Designing a minibinder against UPF0342 protein LBA1592

The target is UPF0342 protein LBA1592: MINIYDSANKLAEDLTQTDQYKALADAVKVVQEDAESAALFKKMDELQTKIMQSQQTGQPLSEEDQQAYKDLNDQVQNNKQIVSLLQTEQSLYELLNDIQKTYSKPINDLYEDLRK

The starting binder has 73 residues: SFTEKEKSERYGALFNQVLLISFEVKKATGGNVSQKQAEESKRKIRKLAAFLRVEEFVLQLLLKYLSPIVLGQ

Here is the predicted structure of the unmutated complex.
């Protein structure tokens, strides 16, 4: 008997063995261990929270917060550790997207005959 | 639907990738981003938002505050 959740759990285990996951894990550790990079990541997280609050309340971001975002963008551009973290994250998302295409194909194929 | 934590993680992932796209475009263009390059970058952001299942309203807020700063548009 096939249990689809056993397959999902196996995929999650295998994911941690990929080069993409390992590179992201290493990049996270580098940021955690570098005080300047960790502080910058915290600023990124704080601004994300304010954007979510703006969405939830309908309140626009203040001019102060918009300037903080402009400053943050400049700081990110000059921090190799944060840029590396974002690059490893991108590679992992590319892998996850490829996996999604693989398991979505049989579903998409079902609809192919209806469109004939 | 997603929990608040799952929503926060997806939104954060998208936000972070917009910052990376800004870095890549600035590096590739020397900071002189054409309208065509800005629109291509916005298409990448929309595609990632769809993959991460970020709602259209949240995407538009992100683009409203981030696109002028990060893409010069």
């Amino acid at each position: 008997m096939i249990n689809i959740y056993d397959s999902a759990n196996k995929l999650a285990e295998d994911l941690t063995q990929t080069d993409q996951y390992k590179a992201l894990a290493d990049a996270v550790k580098v940021v955690q261990e570098d005080a300047e990079s960790a502080a910058l990541f915290k600023k990124m997280d704080e601004l994300q929270t304010k954007i979510m609050q703006s969405q939830q309340t309908g309140q626009p971001l203040s001019e102060e917060d918009q300037q903080a975002y402009k400053d943050l963008n400049d700081q990110v551009q000059n921090n190799k550790q944060i840029v590396s973290l974002l690059q490893t994250e991108q590679s992992l998302y590319e892998l996850l997207n490829d996996i999604q295409k693989t398991y979505s194909k049989p579903i998409n194929d079902l609809y192919e005959d209806l469109r004939k | 639907s997603f929990t608040e934590k799952e929503k926060s993680e997806r939104y954060g992932a998208l936000f972070n990738q917009v910052l990376l796209i800004s870095f890549e475009v600035k590096k590739a263009t020397g900071g002189n981003v054409s309208q065509k390059q800005a629109e291509e970058s916005k298409r990448k952001i929309r595609k990632l938002a769809a993959f991460l299942r970020v709602e259209e309203f949240v995407l538009q807020l992100l683009l409203k505050y981030l696109s002028p700063i990060v893409l010069g548009q």

The site is a broad, mostly helical surface. Binder helix 1 lies across target Met44, Gln48, Gln77 and Leu86. Helix 2 meets the target around Tyr93, and helix 3 runs past target Gln55, Tyr69 and Asn73. All structures and effects on binding here are a model's predictions, not measurements. Each candidate makes changes to the current lead, the best binder so far, which at first is the starting design.

Problem: What happens when Q17S and L20E are made together in helix 1?

Solution: Predicted affinity is far lower. Binder Gln17 normally hydrogen-bonds to the backbone of target Leu86, and binder Leu20 rests on target Leu86, Gln87 and Gln90. The model cannot place the candidate reliably. Serine may be too short for that bond, and glutamate costly to bury, but the two effects cannot be separated.

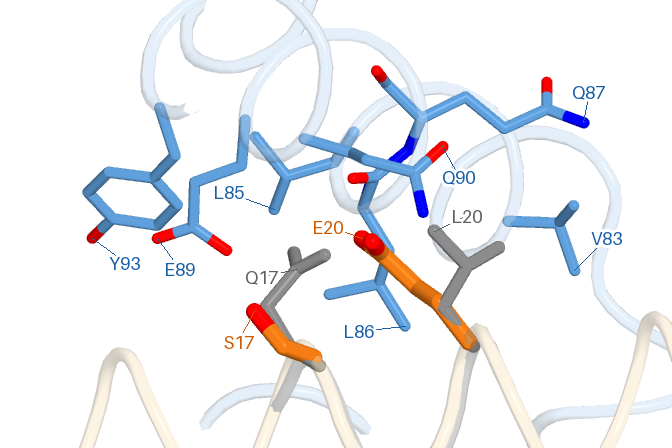
Q17S and L20E laid onto the earlier pose near target Leu86 and Gln90, with old side chains gray, new ones orange and target residues blue. In every panel, a dashed line is a polar contact in that particular model; the description keeps to bonds found in a majority of the models.

Problem: How does the starting design respond to L19Q, also in helix 1?

Solution: It becomes much less likely to bind, by the model. Binder Leu19 lies against target Met44, and with glutamine no dependable arrangement emerges. This version of the interface seems to need the nonpolar contact.

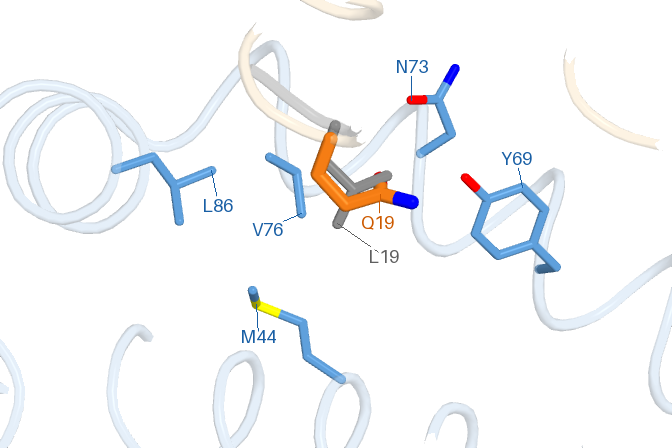
L19Q overlaid on the earlier pose beside target Met44 and Asn73.

Problem: What does F23V do, one turn further along the helix?

Solution: It is predicted to improve binding greatly, and the candidate becomes the current lead. Phenylalanine touches target Gln77 and Val83, whereas valine sits against target Asn73, Val76 and Gln77. Binder Leu19 also reaches target Leu72, and binder Phe51 reaches target Tyr93. The smaller side chain probably lets the binder settle more closely.

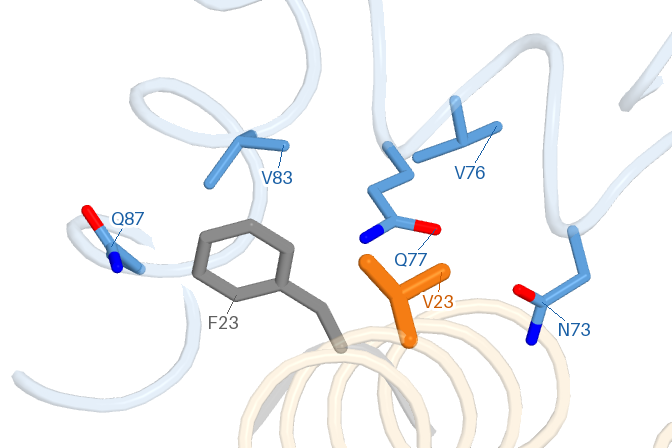
F23V among target Asn73, Val76, Gln77 and Val83.

Problem: What follows from S8K, Y11R and F15N, early in helix 1?

Solution: The set is predicted to be strongly deleterious. In the current lead, the backbone of binder Ser8 bonds to target Gln48, binder Tyr11 covers target Met52, and binder Phe15 nestles among target Met44, Leu47, Gln48, Ile51 and Tyr69. The candidate has no trustworthy placement. Taking the ring out of that largely hydrophobic pocket is a plausible cause, although the added charges may contribute.

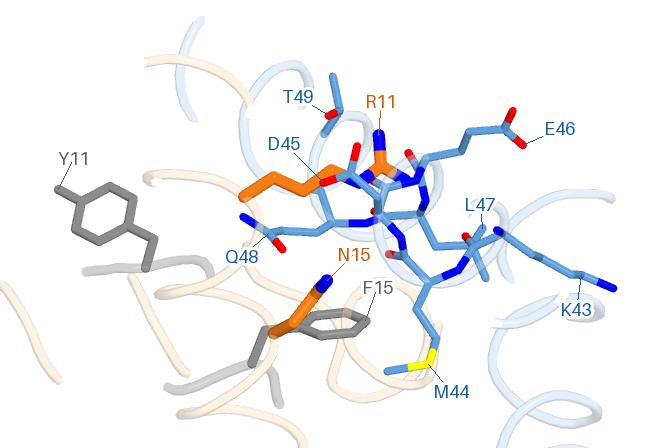
F15N and Y11R superimposed on the earlier pose near target Met44, Leu47 and Gln48.

Problem: Suppose N16R in helix 1 joins F57G and P68I in helix 3. Which way does the prediction move?

Solution: Predicted affinity is higher, and all three changes are carried forward. Binder Asn16 touches target Leu86 and hydrogen-bonds to target Glu89. Arginine makes that bond a salt bridge and lays its long chain against target Phe41, Met44 and Leu86. Binder Gly57 gives up most of the contact with target Gln55, while binder Ile68 grazes target Gln66, where proline makes no lasting contact. Arginine offers an attractive explanation, but removing a proline may also steady helix 3.

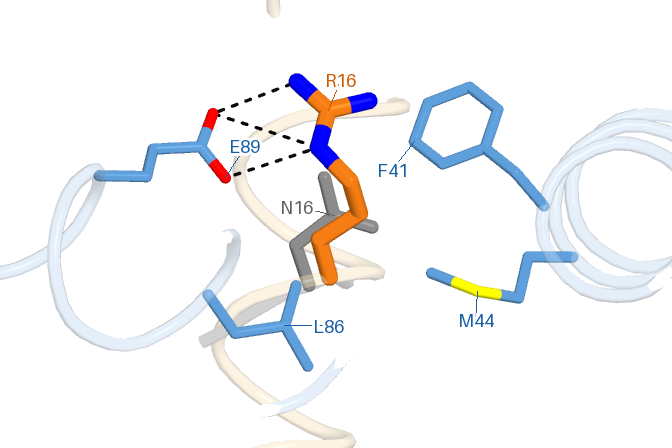
N16R with target Phe41, Met44, Leu86 and Glu89.

Problem: What does L19Q do in this new background?

Solution: It is predicted to be neutral and is not kept. Glutamine retains leucine's contact with target Met44, loses target Leu72 and hydrogen-bonds to target Asn73 through both side chain and backbone. The contrast with its earlier result suggests that the intervening changes let the interface accommodate a polar group here.

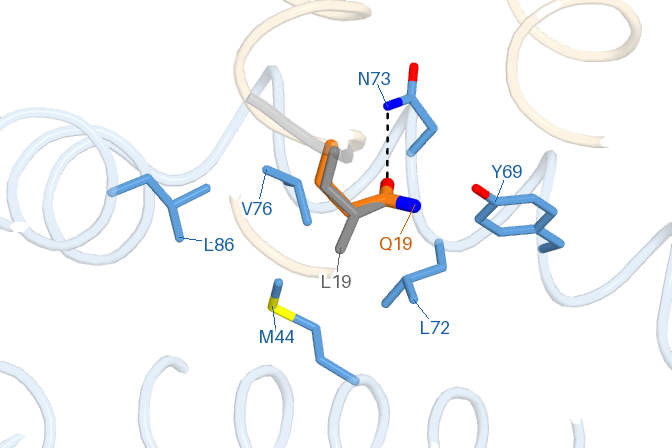
L19Q between target Met44, Leu72 and Asn73.

Problem: How does L19V fare alongside L61Y and I68E in helix 3?

Solution: Predicted affinity is about the same, so the current lead stands. Binder position 19 trades target Met44 and Leu72 for target Val76. Binder Tyr61 keeps leucine's contacts with target Ile51, Ser54 and Gln55 and adds a hydrogen bond to that serine, while binder Glu68 finds no regular partner. The salt bridge from binder Lys26 to target Asp74 disappears, so gains and losses may cancel.

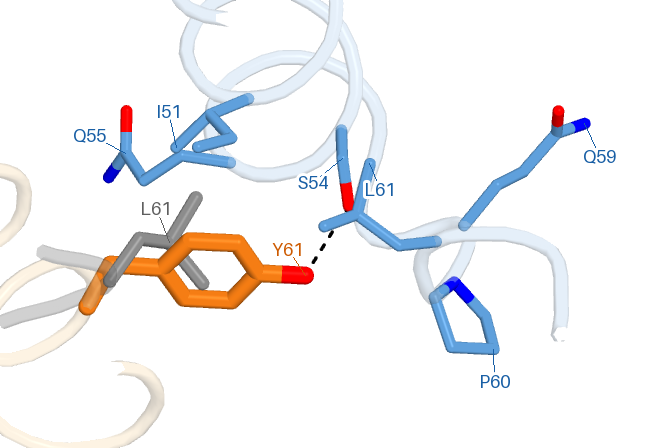
L61Y beside target Ile51, Ser54 and Gln55.

Problem: What is the effect of L52I in helix 2?

Solution: The candidate is about as likely to bind, by the model, and leucine stays. Both isomers lean on target Tyr93, whose ring apparently accepts either branching pattern.

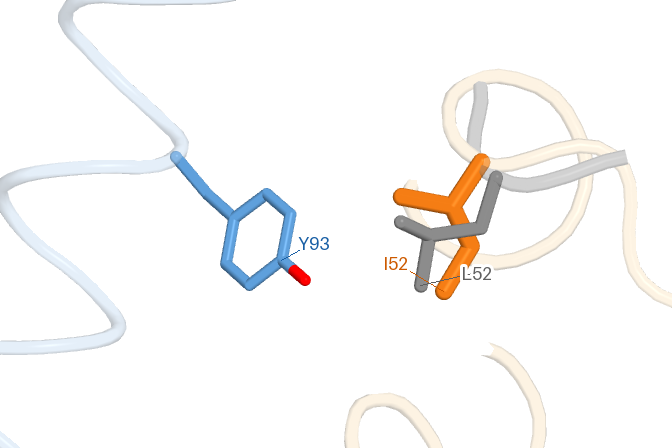
L52I next to target Tyr93.

Problem: What comes of Q17T and L20F in helix 1, with E55Y in a loop?

Solution: Together they are expected to hurt. Binder Thr17 hydrogen-bonds to target Gln90 but lacks glutamine's bond to the backbone of target Leu86. Binder Phe20 has the same neighbors as leucine, and binder Tyr55 loses glutamate's faint touch on target Gln55. The missing backbone bond or the bulkier ring at position 20 could be responsible.

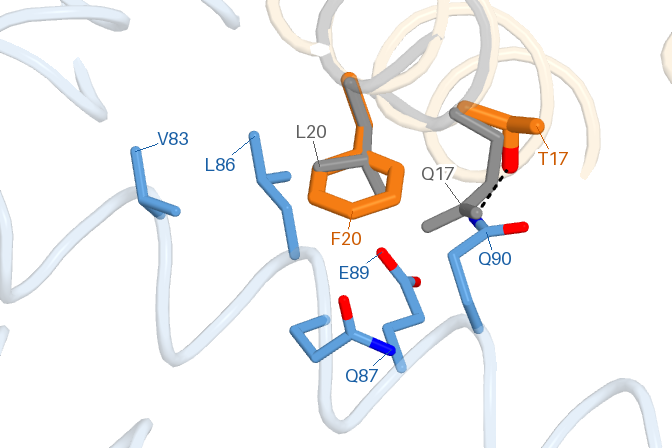
L20F and Q17T near target Leu86, Gln87 and Gln90.

Problem: Take F51N in helix 2 with L62W and Y65V in helix 3. What is the result?

Solution: The combination is predicted to impair binding severely. Binder Phe51 spreads over target Tyr93, Leu96, Asn97 and Gln100, whereas asparagine only brushes that helix. Binder Trp62 meets target Ile51, as leucine does. Binder Val65 meets it too, giving up tyrosine's contacts with target Leu61, Gln66 and Tyr69, including a backbone hydrogen bond. Lost aromatic surface or crowding by tryptophan may explain the drop.

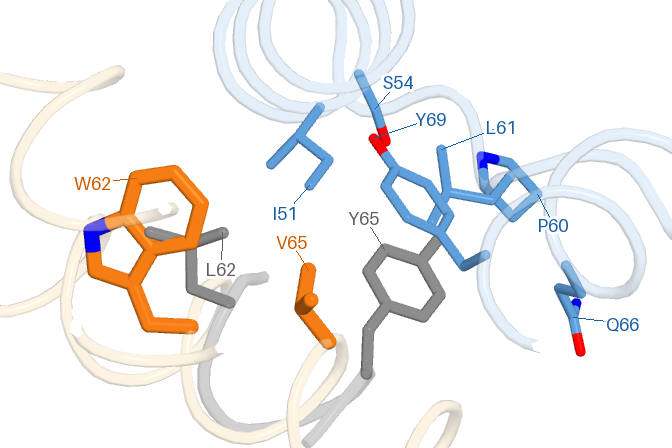
Y65V and L62W with target Ile51, Leu61 and Tyr69.

Problem: Where do F15I and L20H in helix 1, plus I69K in helix 3, leave the design?

Solution: It is far less likely to bind, by the model. Binder Ile15 reaches only target Leu47 and Gln48, leaving much of phenylalanine's pocket untouched. Binder His20 loses target Gln90, and binder Lys69 abandons isoleucine's place against target Tyr69, Lys70 and Asn73. Nonpolar packing thins at three separate places, and any of them may matter.

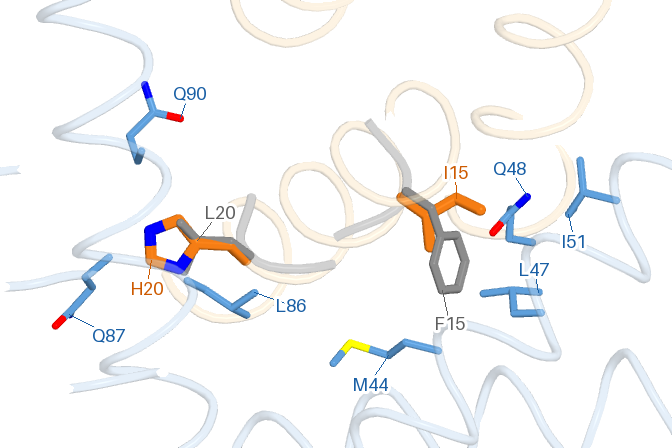
F15I and L20H with target Leu47, Gln48, Leu86 and Gln87.

Problem: What about L19G and K26Y in helix 1, together with I69V?

Solution: Predicted affinity is lower. Binder Gly19 has no side chain to offer target Met44 and Leu72, and glycine tends to loosen a helix. Binder Tyr26 rests on target Gln77 in place of lysine's bonds to target Asn73 and Asp74. Binder Val69 keeps target Tyr69 and Lys70 but falls short of target Asn73. Glycine is a reasonable suspect, though it is not tested alone.

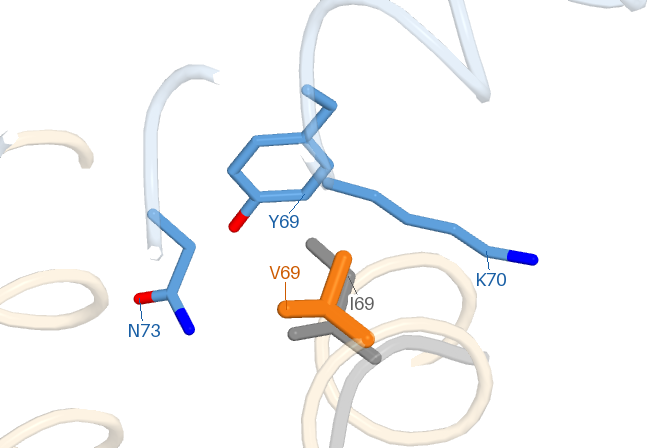
I69V facing target Tyr69, Lys70 and Asn73.

Problem: How do Y11A in helix 1 and V58I in helix 3 work out together?

Solution: The pair is predicted to be beneficial and enters the current lead. Binder Ala11 still touches target Met52, as tyrosine does. Binder Ile58 keeps valine's contact with target Gln55 and extends to that same methionine. Shrinking one side chain may make room for the other, though neither can be credited separately.

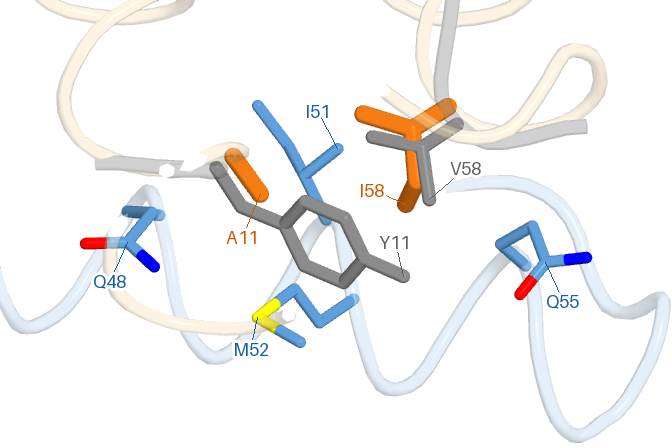
V58I and Y11A around target Met52 and Gln55.

Problem: What happens with Y65L in helix 3?

Solution: Predicted affinity is essentially unchanged, and the change is set aside. Leucine loses tyrosine's hydrogen bond to the backbone of target Leu61 and its contact with target Gln66, but fits against target Ile51, Leu61 and Tyr69. Aliphatic packing appears able to stand in for the ring and its hydroxyl.

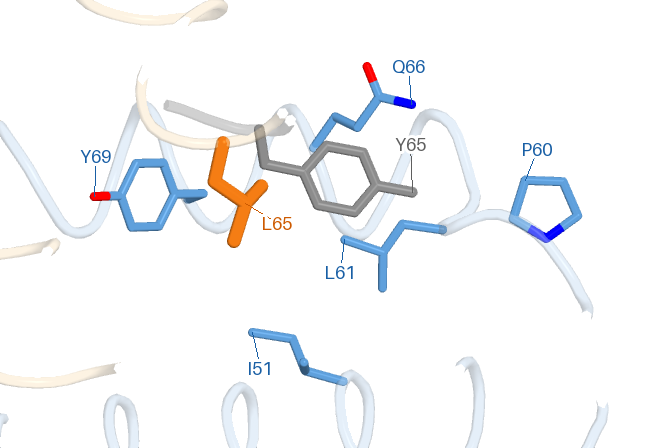
Y65L among target Ile51, Leu61, Gln66 and Tyr69.

Problem: How does K26F, late in helix 1, affect the prediction?

Solution: It is expected neither to help nor to hurt, so lysine remains. In the current lead, binder Lys26 only skims target Asn73 and Asp74, and phenylalanine lies on target Gln77 instead. The lysine's salt bridge comes and goes between designs, which suggests that it contributes little.

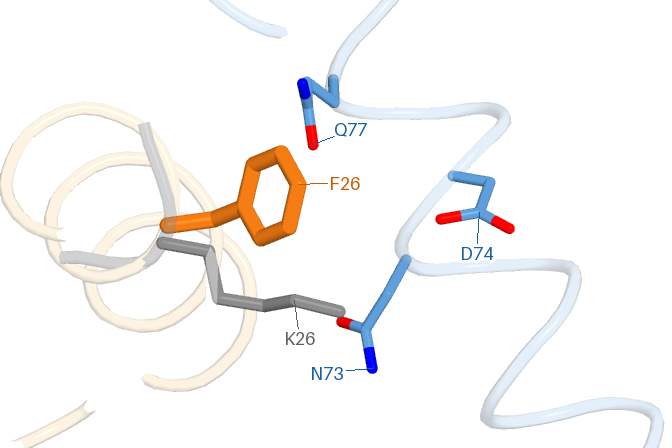
K26F near target Asn73, Asp74 and Gln77.

Problem: What does Y65V do by itself?

Solution: It is predicted to improve binding, and this candidate takes over as the current lead. Of tyrosine's partners, valine keeps only target Tyr69. Nearby, binder Ile58 gains target Ile51 and binder Ile68 gains target Gln66, while the backbone of binder Leu19 bonds to target Asn73. Some other contacts fade, but a compact residue may let helix 3 seat better. The earlier loss with Y65V therefore probably reflects its companions, F51N and L62W, or the different background.

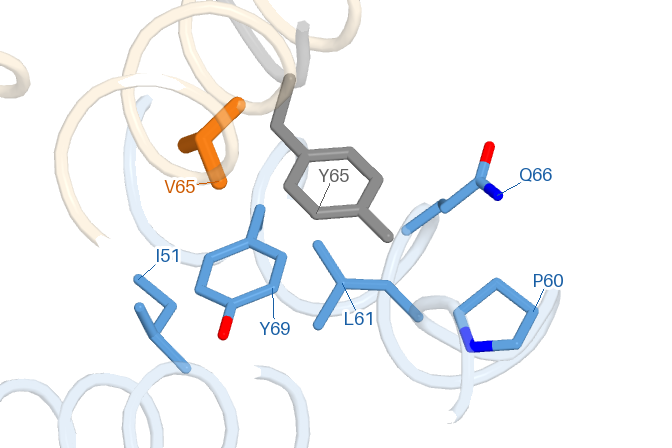
Y65V beside target Leu61, Gln66 and Tyr69.

Problem: What is the outcome of S8R in helix 1 with K64Q in helix 3?

Solution: The pair is predicted to be neutral and is not adopted. Binder Arg8 keeps the backbone bond to target Gln48 and replaces serine's side-chain bond with a salt bridge to target Asp45 and a hydrogen bond to target Thr49. Binder Gln64 just reaches target Leu61, where lysine has no stable partner. The new polar bonds may only repay the cost of shedding water.

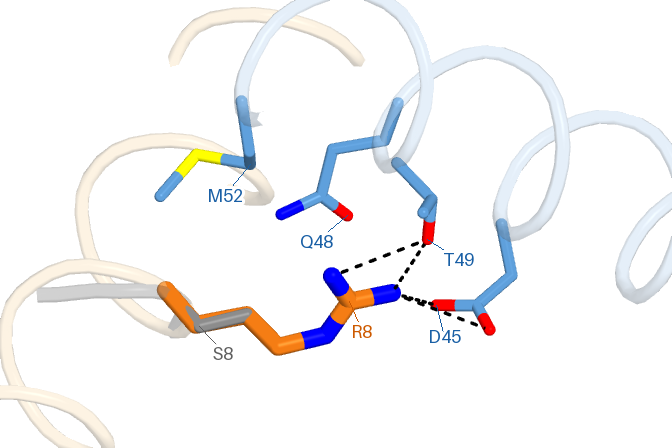
S8R with target Asp45, Gln48 and Thr49.

Problem: How does the design respond to A13D and L20F in helix 1, with V65N in helix 3?

Solution: Predicted affinity is much lower. Binder Asp13 keeps alanine's contact with target Tyr93 and adds a hydrogen bond, while binder Phe20 and Asn65 retain their predecessors' partners. These contacts explain little, although binder Leu19, Lys26 and Ile68 each lose an interaction. Partly burying polar groups, or crowding at position 20, may be the cost.

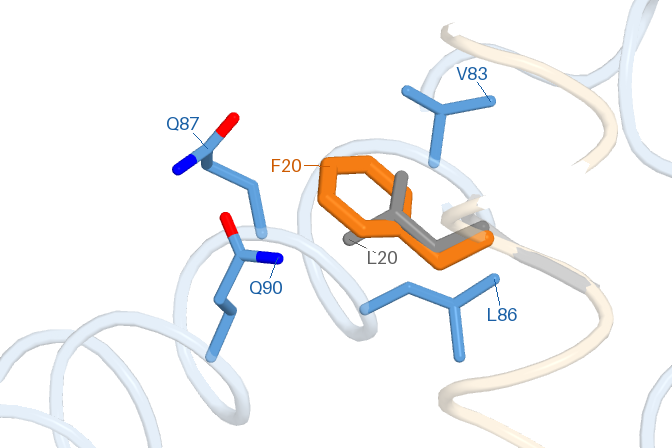
L20F against target Val83, Leu86, Gln87 and Gln90.

The best design overall carries Y11A, N16R, F23V, F57G, V58I, Y65V and P68I. Its interface is modelled with confidence, and its predicted affinity is far higher than that of the start.

Its sequence is: SFTEKEKSERAGALFRQVLLISVEVKKATGGNVSQKQAEESKRKIRKLAAFLRVEEGILQLLLKVLSIIVLGQ

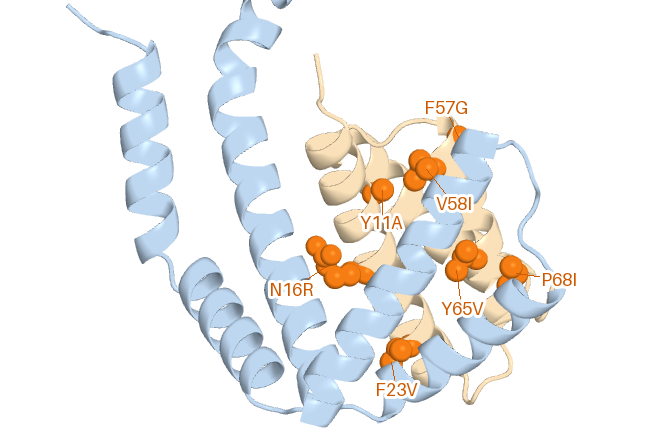
The final complex, with the target pale blue, the binder pale orange and side chains that differ from the start as orange spheres.

What, then, does this target want? The predictions favor a hydrophobic face on helix 1, with binder Phe15 in the pocket around target Met44, Leu47 and Tyr69, and binder Leu20 on target Leu86. Long polar side chains sit between them, with binder Arg16 pairing with target Glu89 and binder Gln17 reaching the backbone of target Leu86. On the other helices, binder Phe51 covers target Leu96 and binder Ile69 meets target Tyr69. Support for all of these comes from grouped changes, so their individual weights are uncertain.

The clearest predicted preferences are for compact valines at binder positions 23 and 65, each better than the aromatic residue it replaces. Binder Ala11 and Ile58 are favored as a pair around target Met52. Leucine is the safest choice at binder position 19, where tolerance of glutamine depends on the background, while binder positions 8, 26, 52 and 61 allow some variety.

The predictions argue against combinations that put polar or charged groups at binder positions 15, 20, 51 or 69, a ring at 20, a short side chain at 17 or glycine at 19. They favor side chains sized to fit this surface, and an extra hydrogen bond or salt bridge is no guarantee of a predicted gain.